Recognition of an archaeal Alba protein by a nanobody

A lysine, long and positively charged, projects from a helix of the target beside a patch of isoleucine, leucine and alanine side chains. The target is Alba, a DNA/RNA-binding protein from a Thermoprotei archaeon, and the binder is a nanobody of 123 residues. Nothing here comes from an assay: the structures and all effects on binding are computed predictions.

Target sequence: MESGNTVYIGKKPIIKYILACITLFHEGLNKITIKARGRSIERAINVVESLRKYYMSDIKVHDVRLGSEIVRSINGEPRRVSTITIYLIRNST

Starting nanobody: QVQLVESGGGLVQAGGSLRLSCAASGSISRFLITGWYRQAPGKERELVAAIVNGRIPLYADSVKGRFTISRDNAKNTVYLQMNSLKPEDTAVYYCNFAERFNLDDEDLPGTYWGKGTPVTVSS

Modelled complex:
Amino acid sequence: MESGNTVYIGKKPIIKYILACITLFHEGLNKITIKARGRSIERAINVVESLRKYYMSDIKVHDVRLGSEIVRSINGEPRRVSTITIYLIRNST
Amino acid sequence: QVQLVESGGGLVQAGGSLRLSCAASGSISRFLITGWYRQAPGKERELVAAIVNGRIPLYADSVKGRFTISRDNAKNTVYLQMNSLKPEDTAVYYCNFAERFNLDDEDLPGTYWGKGTPVTVSS
């Protein structure tokens, strides 16, 4: 899912999230946010590392926030799901 | 309004090479994304390689180092050079040109697909 300056990492192939990030920066954004939870957290780290290492070396990780949120299962029981938010900035003119 | 014609597919032995071409009926300069997808039987269509704004190539992990995407604006053509082919590369390959990109909808207005060119890699 992609909304404004935020890319939500889910089950799509990693290359699609990398493409989304590149297009957002190319369209003129200087800051974007990467969000993921649960099993998608490792994938989010992979997206960020691949983006910076192979495609856009002028991108820096500005901040990383770790957390959790409570979601409810079908039967109403609460579960805690880990979250990550990664703030990316472009060092450019 | 834009027609895409793929060529270069076929049967090849593992370790071999093929070069796919996608010729557009008009200028490709307006497309933000020009690239290739593939779909194997029983699997979802997956992005293989793309060029963003005619300048930034990107590749699926499964093809990095073996495939090279390029484009020729004068010929309105995008190429996919496929080297060191493996049986798992067997699929129908589709070229895709898009004026914009959205993660949740790959068929936005301004998005064009070729009819596909089959590639079979035998062991």

Residues are numbered sequentially along each chain, without an antibody numbering scheme. In the starting model, the nanobody's CDR1 loop sets Leu32 and Ile33 against target Thr23 and Leu19, while framework Leu47 meets target Ile15 and the lysine, Lys16. CDR2 covers target Ile15, Leu19, Ile22, His26 and Tyr55, and CDR3 reaches from the helix to the target's N-terminus. This design is the first lead, and each mutant is made from the current lead and compared with it.

The Ile56Phe/Phe101Met mutant is examined for binding, and the predicted result is a large loss. In the lead, Ile56 of CDR2 rests on target Ile22, and Phe101 of CDR3 lies across target Lys16, Leu19 and Ala20. The mutant cannot be placed reliably on Alba. Added bulk at one position or loss of the ring at the other could be responsible.

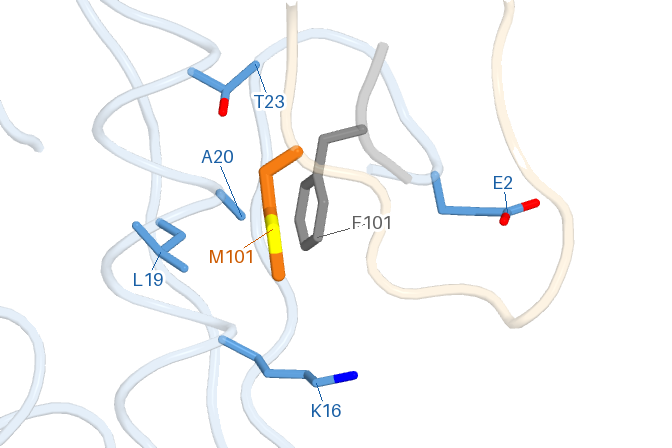
Phe101Met near target Lys16, Leu19, Ala20 and Thr23, with the old side chain gray, the new one orange and target residues blue. Each close-up shows one of several predicted models, with close polar atoms joined by dashes; only those that persist from model to model count as bonds in the text.

With Asp105Asn in place, the nanobody is predicted to outbind the current lead. Neither the acid nor its neutral amide keeps a contact with Alba from this CDR3 position. Nearby, binder Asp104 gains a contact with target Met1, and binder Phe101 loses one with target Lys16. The effect may be indirect, as the contacts offer no clear explanation. This mutant becomes the lead.

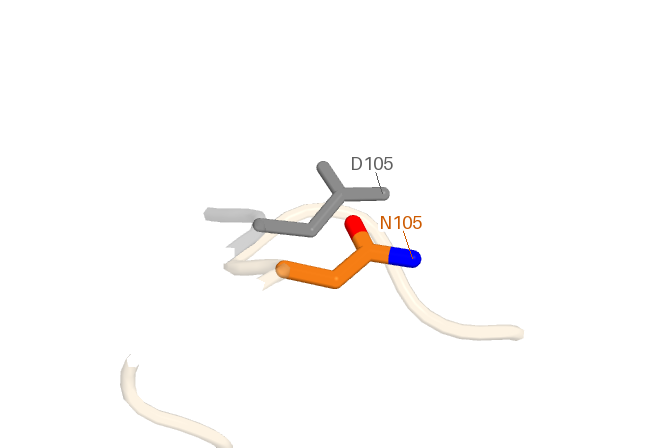
Asp105Asn, with no target residue near enough to be drawn.

Phe101Ala/Leu103Glu appears highly detrimental to modelled binding. In the lead, Phe101 covers target Leu19 and Ala20, while Leu103 nestles among target Glu2, Lys16, Tyr17 and Ala20, its backbone hydrogen-bonded to Glu2. The mutant has no dependable bound arrangement. Removing a ring and charging a nonpolar contact could each be costly, and the pair does not separate them.

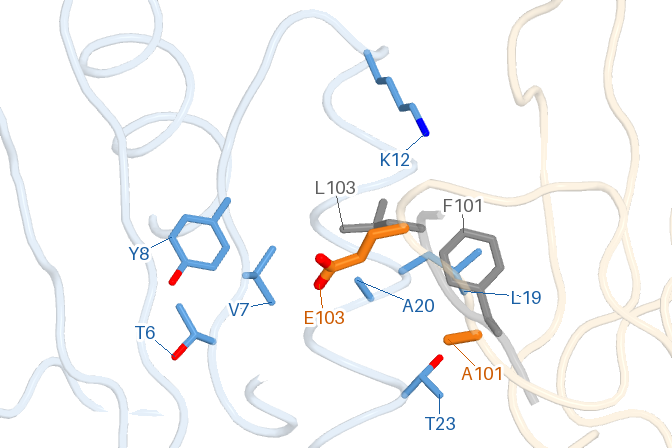
Phe101Ala/Leu103Glu with target residues including Val7, Lys12, Leu19, Ala20 and Thr23.

Carrying Ile56Thr, the nanobody is expected to bind much like the current lead. Isoleucine touches target Ile22 and Tyr55, whereas the smaller, more polar threonine keeps only Tyr55. The contact from this position to Ile22 therefore seems dispensable. The change is not kept.

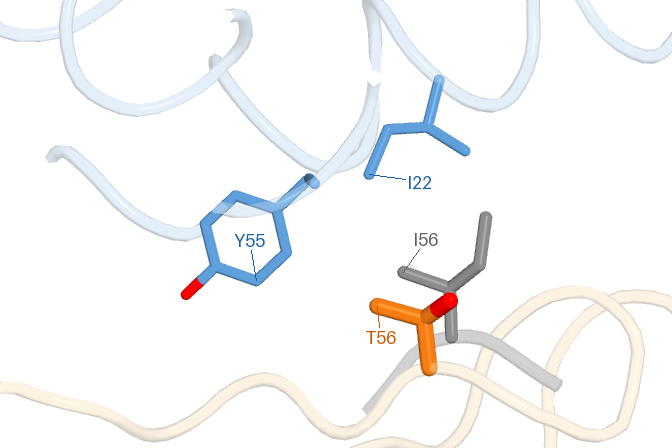
Ile56Thr beside target Ile22 and Tyr55.

Against Alba, the Leu103Met/Asp104Glu mutant is predicted to perform worse than the current lead. Methionine retains target Lys16, Tyr17 and Ala20 and reaches Met1, but gives up the packing and hydrogen bond with Glu2. Binder Asp104 lies against target Met1 and bonds to the backbone of Glu2, whereas the longer glutamate only grazes target Met1 and Lys12. A looser hold on the target's N-terminus, through either change, may explain the loss.

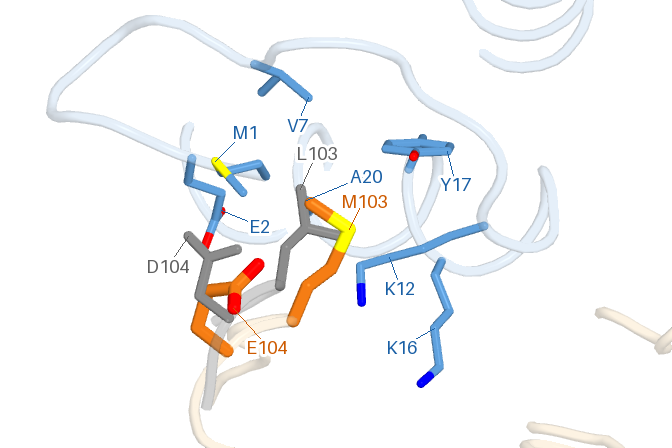
Leu103Met/Asp104Glu among target Met1, Glu2, Lys12, Lys16, Tyr17 and Ala20.

For Leu103Arg, the computed verdict on binding is strongly unfavorable. Leucine's fit against target Glu2, Lys16, Tyr17 and Ala20 gives way to a complex too uncertain to interpret. A long, positive side chain probably suits neither the nonpolar surfaces of this niche nor the lysine bordering it.

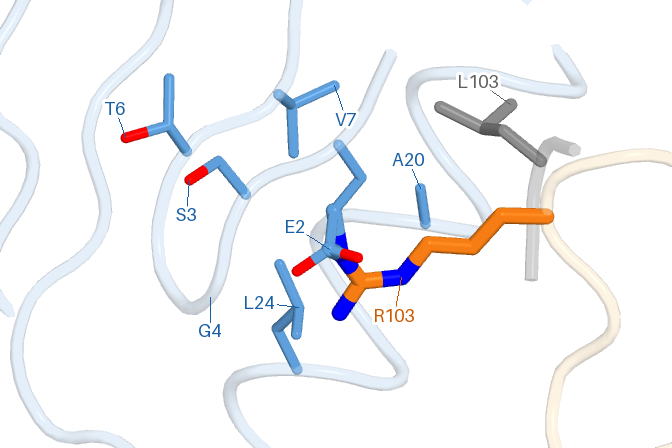
Leu103Arg with target residues including Glu2, Val7, Ala20 and Leu24.

When Asn102Gln/Leu103Arg is examined, the result is a large predicted loss of binding. Binder Asn102 only brushes target Glu2 in the lead, while Leu103 fills the adjoining niche, and the mutant yields no trustworthy placement. Arginine alone suffices for such a loss, so all that can be said of glutamine is that it offers no rescue.

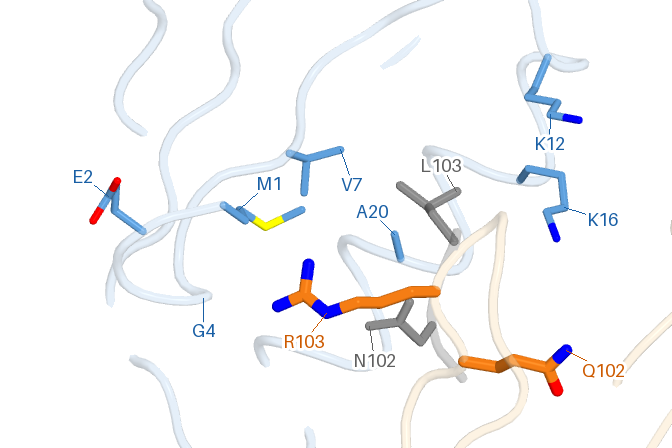
Asn102Gln/Leu103Arg near target Met1, Glu2, Lys12, Lys16 and Ala20.

With Ile33Thr/Leu58Ile in place, the nanobody is predicted to underperform the current lead. In CDR1, Ile33 presses on target Leu19, which threonine scarcely reaches. In CDR2, isoleucine at 58 keeps leucine's partners, target Ile15, Leu19 and Tyr55. New contacts from binder Val52 to target Leu19 and from binder Leu103 to target Met1 do not compensate. Poorer nonpolar cover from position 33 is a plausible cause, although altered branching at 58 may also matter.

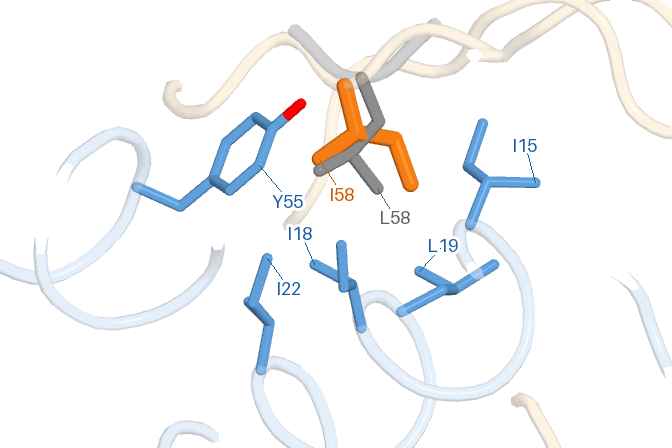
Leu58Ile against target Ile15, Ile18, Leu19, Ile22 and Tyr55.

Asp107Glu appears inconsequential for predicted binding. The change lengthens a CDR3 side chain while preserving its charge, and neither version engages Alba steadily. Binder Leu103 picks up target Met1 without evident benefit, and the lead stays as it is.

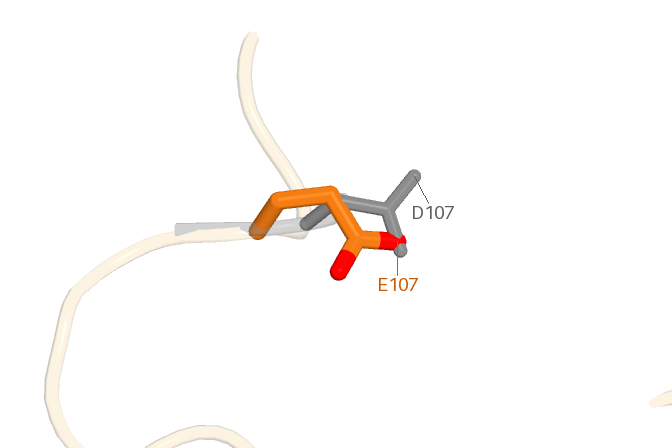
Asp107Glu, with no target residue within drawing distance.

Carrying Leu103Ser, the nanobody binds worse than the current lead in the model. Of leucine's packing partners, serine keeps only target Tyr17, and the backbone hydrogen bond moves from target Glu2 to Lys12. Gains elsewhere, including a salt bridge from binder Asp104 to target Lys12, do not offset this. The loss is milder than with arginine, suggesting that underfilling the niche costs less than placing a large charged group there.

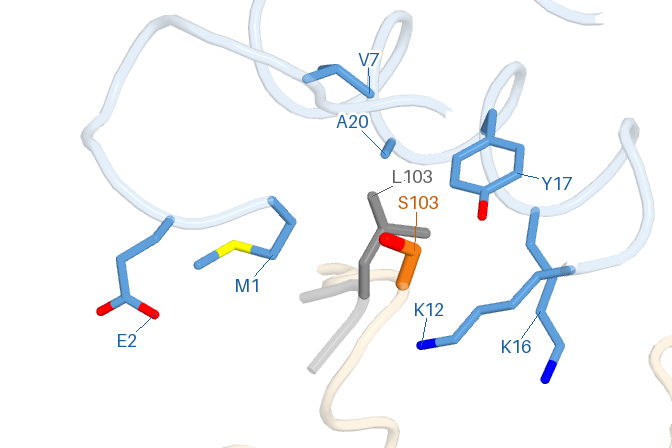
Leu103Ser among target Glu2, Lys12, Lys16, Tyr17 and Ala20.

Against the target, the Glu106Ile mutant is expected to perform worse than the current lead. Glutamate forms a salt bridge with target Lys16, whereas isoleucine cannot pair with the charge and hardly meets the lysine. Binder Leu47 also loses Lys16, and binder Asp104 releases target Met1 and Glu2, though binder Leu58 gains target Ile18. The ion pair may thus help position CDR3 as well as attract the target.

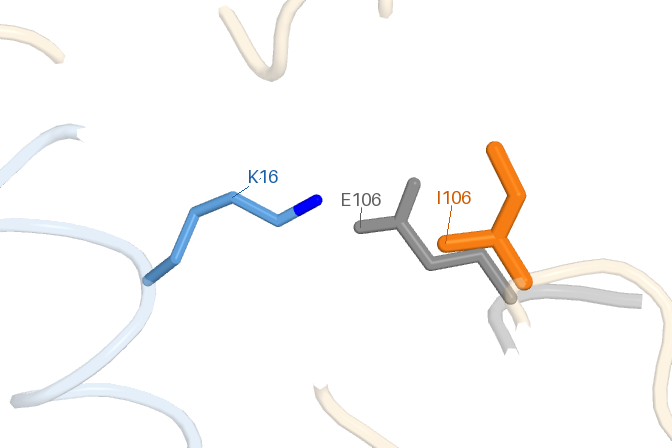
Glu106Ile beside target Lys16.

For Phe101Ser, the predicted binding verdict is very unfavorable. Serine hydrogen-bonds to target Glu2 and Thr23, its backbone bonds to target Glu27, and binder Asp104 forms a salt bridge with target Lys12. However, the ring's packing over target Leu19 and Ala20 is gone. Polar contacts, which must compete with water, seem a poor exchange for burying this hydrophobic patch.

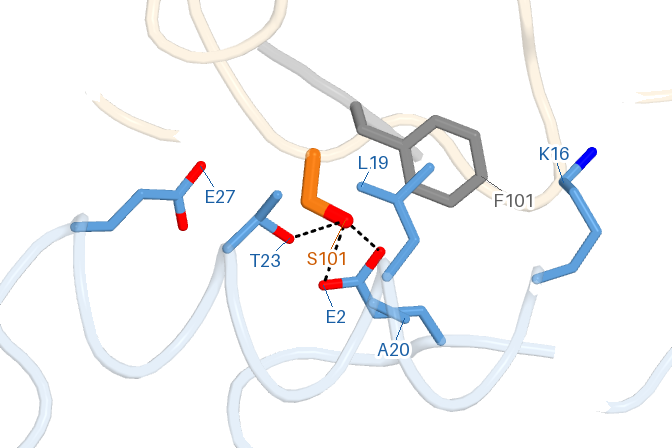
Phe101Ser with target Glu2, Leu19, Ala20, Thr23 and Glu27.

Binding is examined for Asn53Gln/Leu103Phe, and the computed result is a large loss. Glutamine keeps asparagine's contact with target His26 and adds a hydrogen bond to it. Phenylalanine retains leucine's packing partners and adds target Lys12, but the hydrogen bonds from binder positions 103 and 104 to target Glu2 both disappear. The bulky ring may displace the loop, although this pair alone cannot assign the blame.

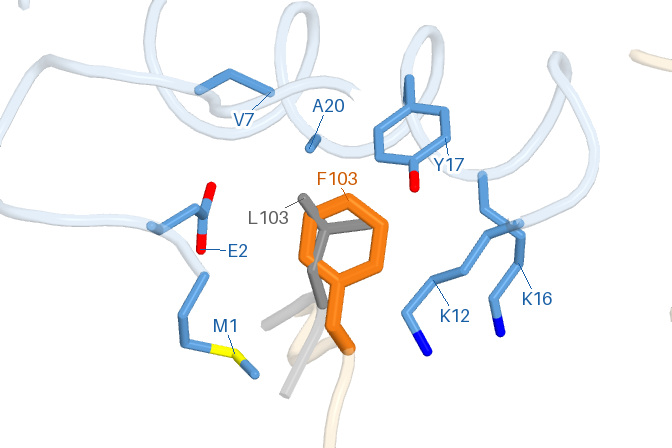
Leu103Phe among target Glu2, Lys12, Lys16, Tyr17 and Ala20.

With Asp104Gly in place, the nanobody falls below the current lead in predicted binding. Aspartate touches target Met1 and hydrogen-bonds to the backbone of Glu2, while glycine makes no lasting contact. Binder Leu103 also trades target Glu2 for Met1. The missing bond and glycine's flexibility could both loosen this end of the interface.

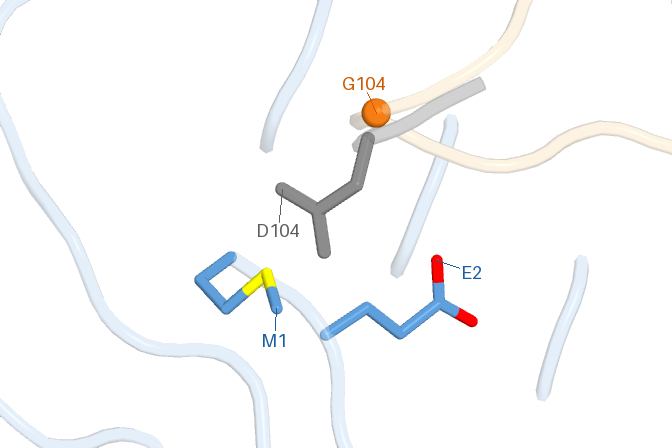
Asp104Gly beside target Met1 and Glu2.

Asn53Gln on its own appears neutral for modelled binding and is not carried forward. Asparagine rests on target His26, which glutamine here only skims. Elsewhere, binder Leu58 loses target Leu19, while binder Phe101 and Leu103 gain target Lys16 and Met1, respectively. This tolerance points to Leu103Phe as the likely source of the earlier pair's loss.

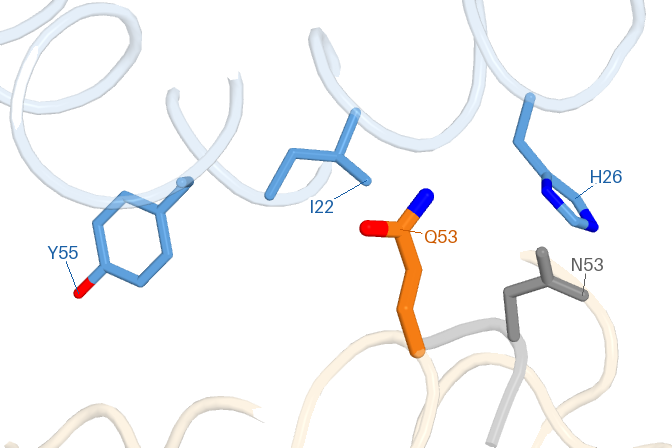
Asn53Gln near target Ile22, His26 and Tyr55.

Carrying Arg100Trp, the nanobody is predicted to bind far worse than the current lead. Arg100 of CDR3 makes only marginal contact with target Glu27, yet the mutant finds no convincing position on Alba. So slight a contact does not explain the loss. Attraction to the glutamate may matter, or tryptophan may disturb the loop's shape.

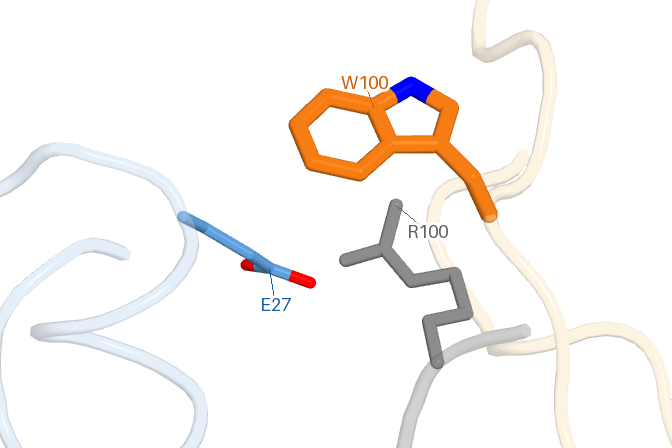
Arg100Trp near target Glu27, with the mutant laid onto the earlier design's pose.

Against Alba, the Asn53Thr/Asn102His mutant is predicted to perform better than the current lead. Where Asn102 only brushes target Glu2, histidine lies against it and hydrogen-bonds to its backbone. Threonine at 53 has less contact with target His26 than asparagine does, but binder Arg55 now bonds to His26 and to the backbone of target Tyr55, and touches target Met56. Both ends of the interface gain contacts, so neither change can take sole credit. Both are kept in the new lead.

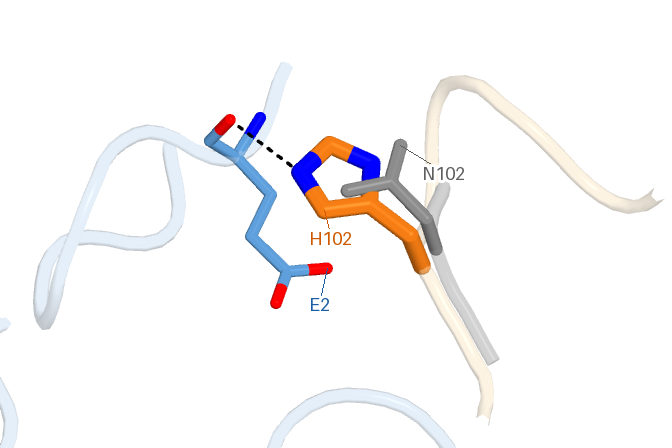
Asn102His beside target Glu2.

For Phe101Leu, the modelled verdict on binding is sharply unfavorable. Leucine touches the same target residues as phenylalanine does in this lead: Leu19, Ala20 and Thr23. Yet binder Arg55 loses its hydrogen bond to target His26, binder His102 its bond to target Glu2, and binder Ile56 its contact with target Tyr54. Hydrophobicity alone seems insufficient, and the broad, flat ring may set how the whole nanobody sits.

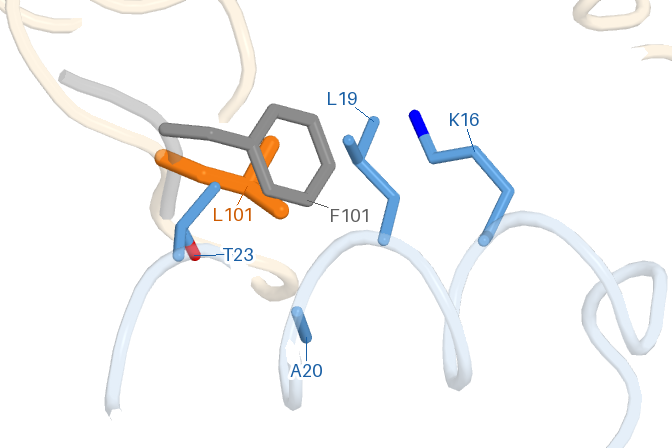
Phe101Leu against target Lys16, Leu19, Ala20 and Thr23.

The best design overall is Asn53Thr/Asn102His/Asp105Asn. It is predicted to bind far better than the starting nanobody, with moderate confidence in the modelled interface.

Final sequence: QVQLVESGGGLVQAGGSLRLSCAASGSISRFLITGWYRQAPGKERELVAAIVTGRIPLYADSVKGRFTISRDNAKNTVYLQMNSLKPEDTAVYYCNFAERFHLDNEDLPGTYWGKGTPVTVSS

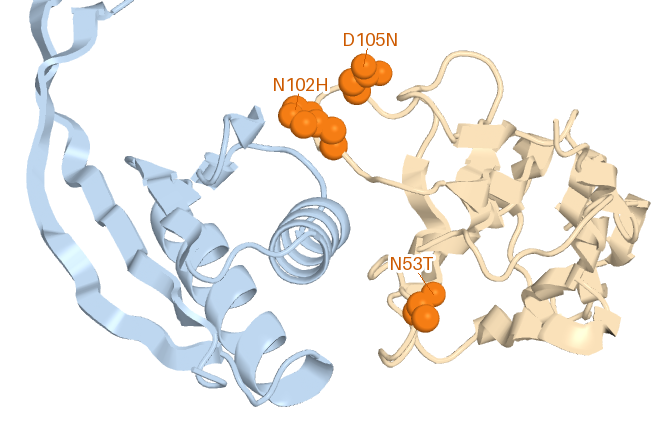
The final complex, with the target pale blue, the binder pale orange and the side chains that differ from the start as orange spheres.

The predictions favor a binder that covers Alba's helix with closely fitted nonpolar side chains. In CDR3, this means phenylalanine at 101 over target Leu19, Ala20 and Thr23, and leucine at 103 among target Glu2, Lys16, Tyr17 and Ala20. Every mutant that alters either position fares worse. Binder Ile33 and Leu58 extend the cover around target Leu19, although they are tested only together.

Around this core, the models prefer an acid at binder position 106 to pair with target Lys16, and aspartate at 104 to hold the backbone of target Glu2. They also prefer arginine at 100, which forms a salt bridge with target Glu27 in the final design. Binder Thr53 and His102 are favored as a pair, and Asn105 despite making no steady contact. Binder positions 56 and 107 tolerate threonine and glutamate, respectively. The predictions argue against removing the ring at 101, putting a charged, small polar or probably an aromatic residue at 103, and trading the hydrophobic core for extra hydrogen bonds.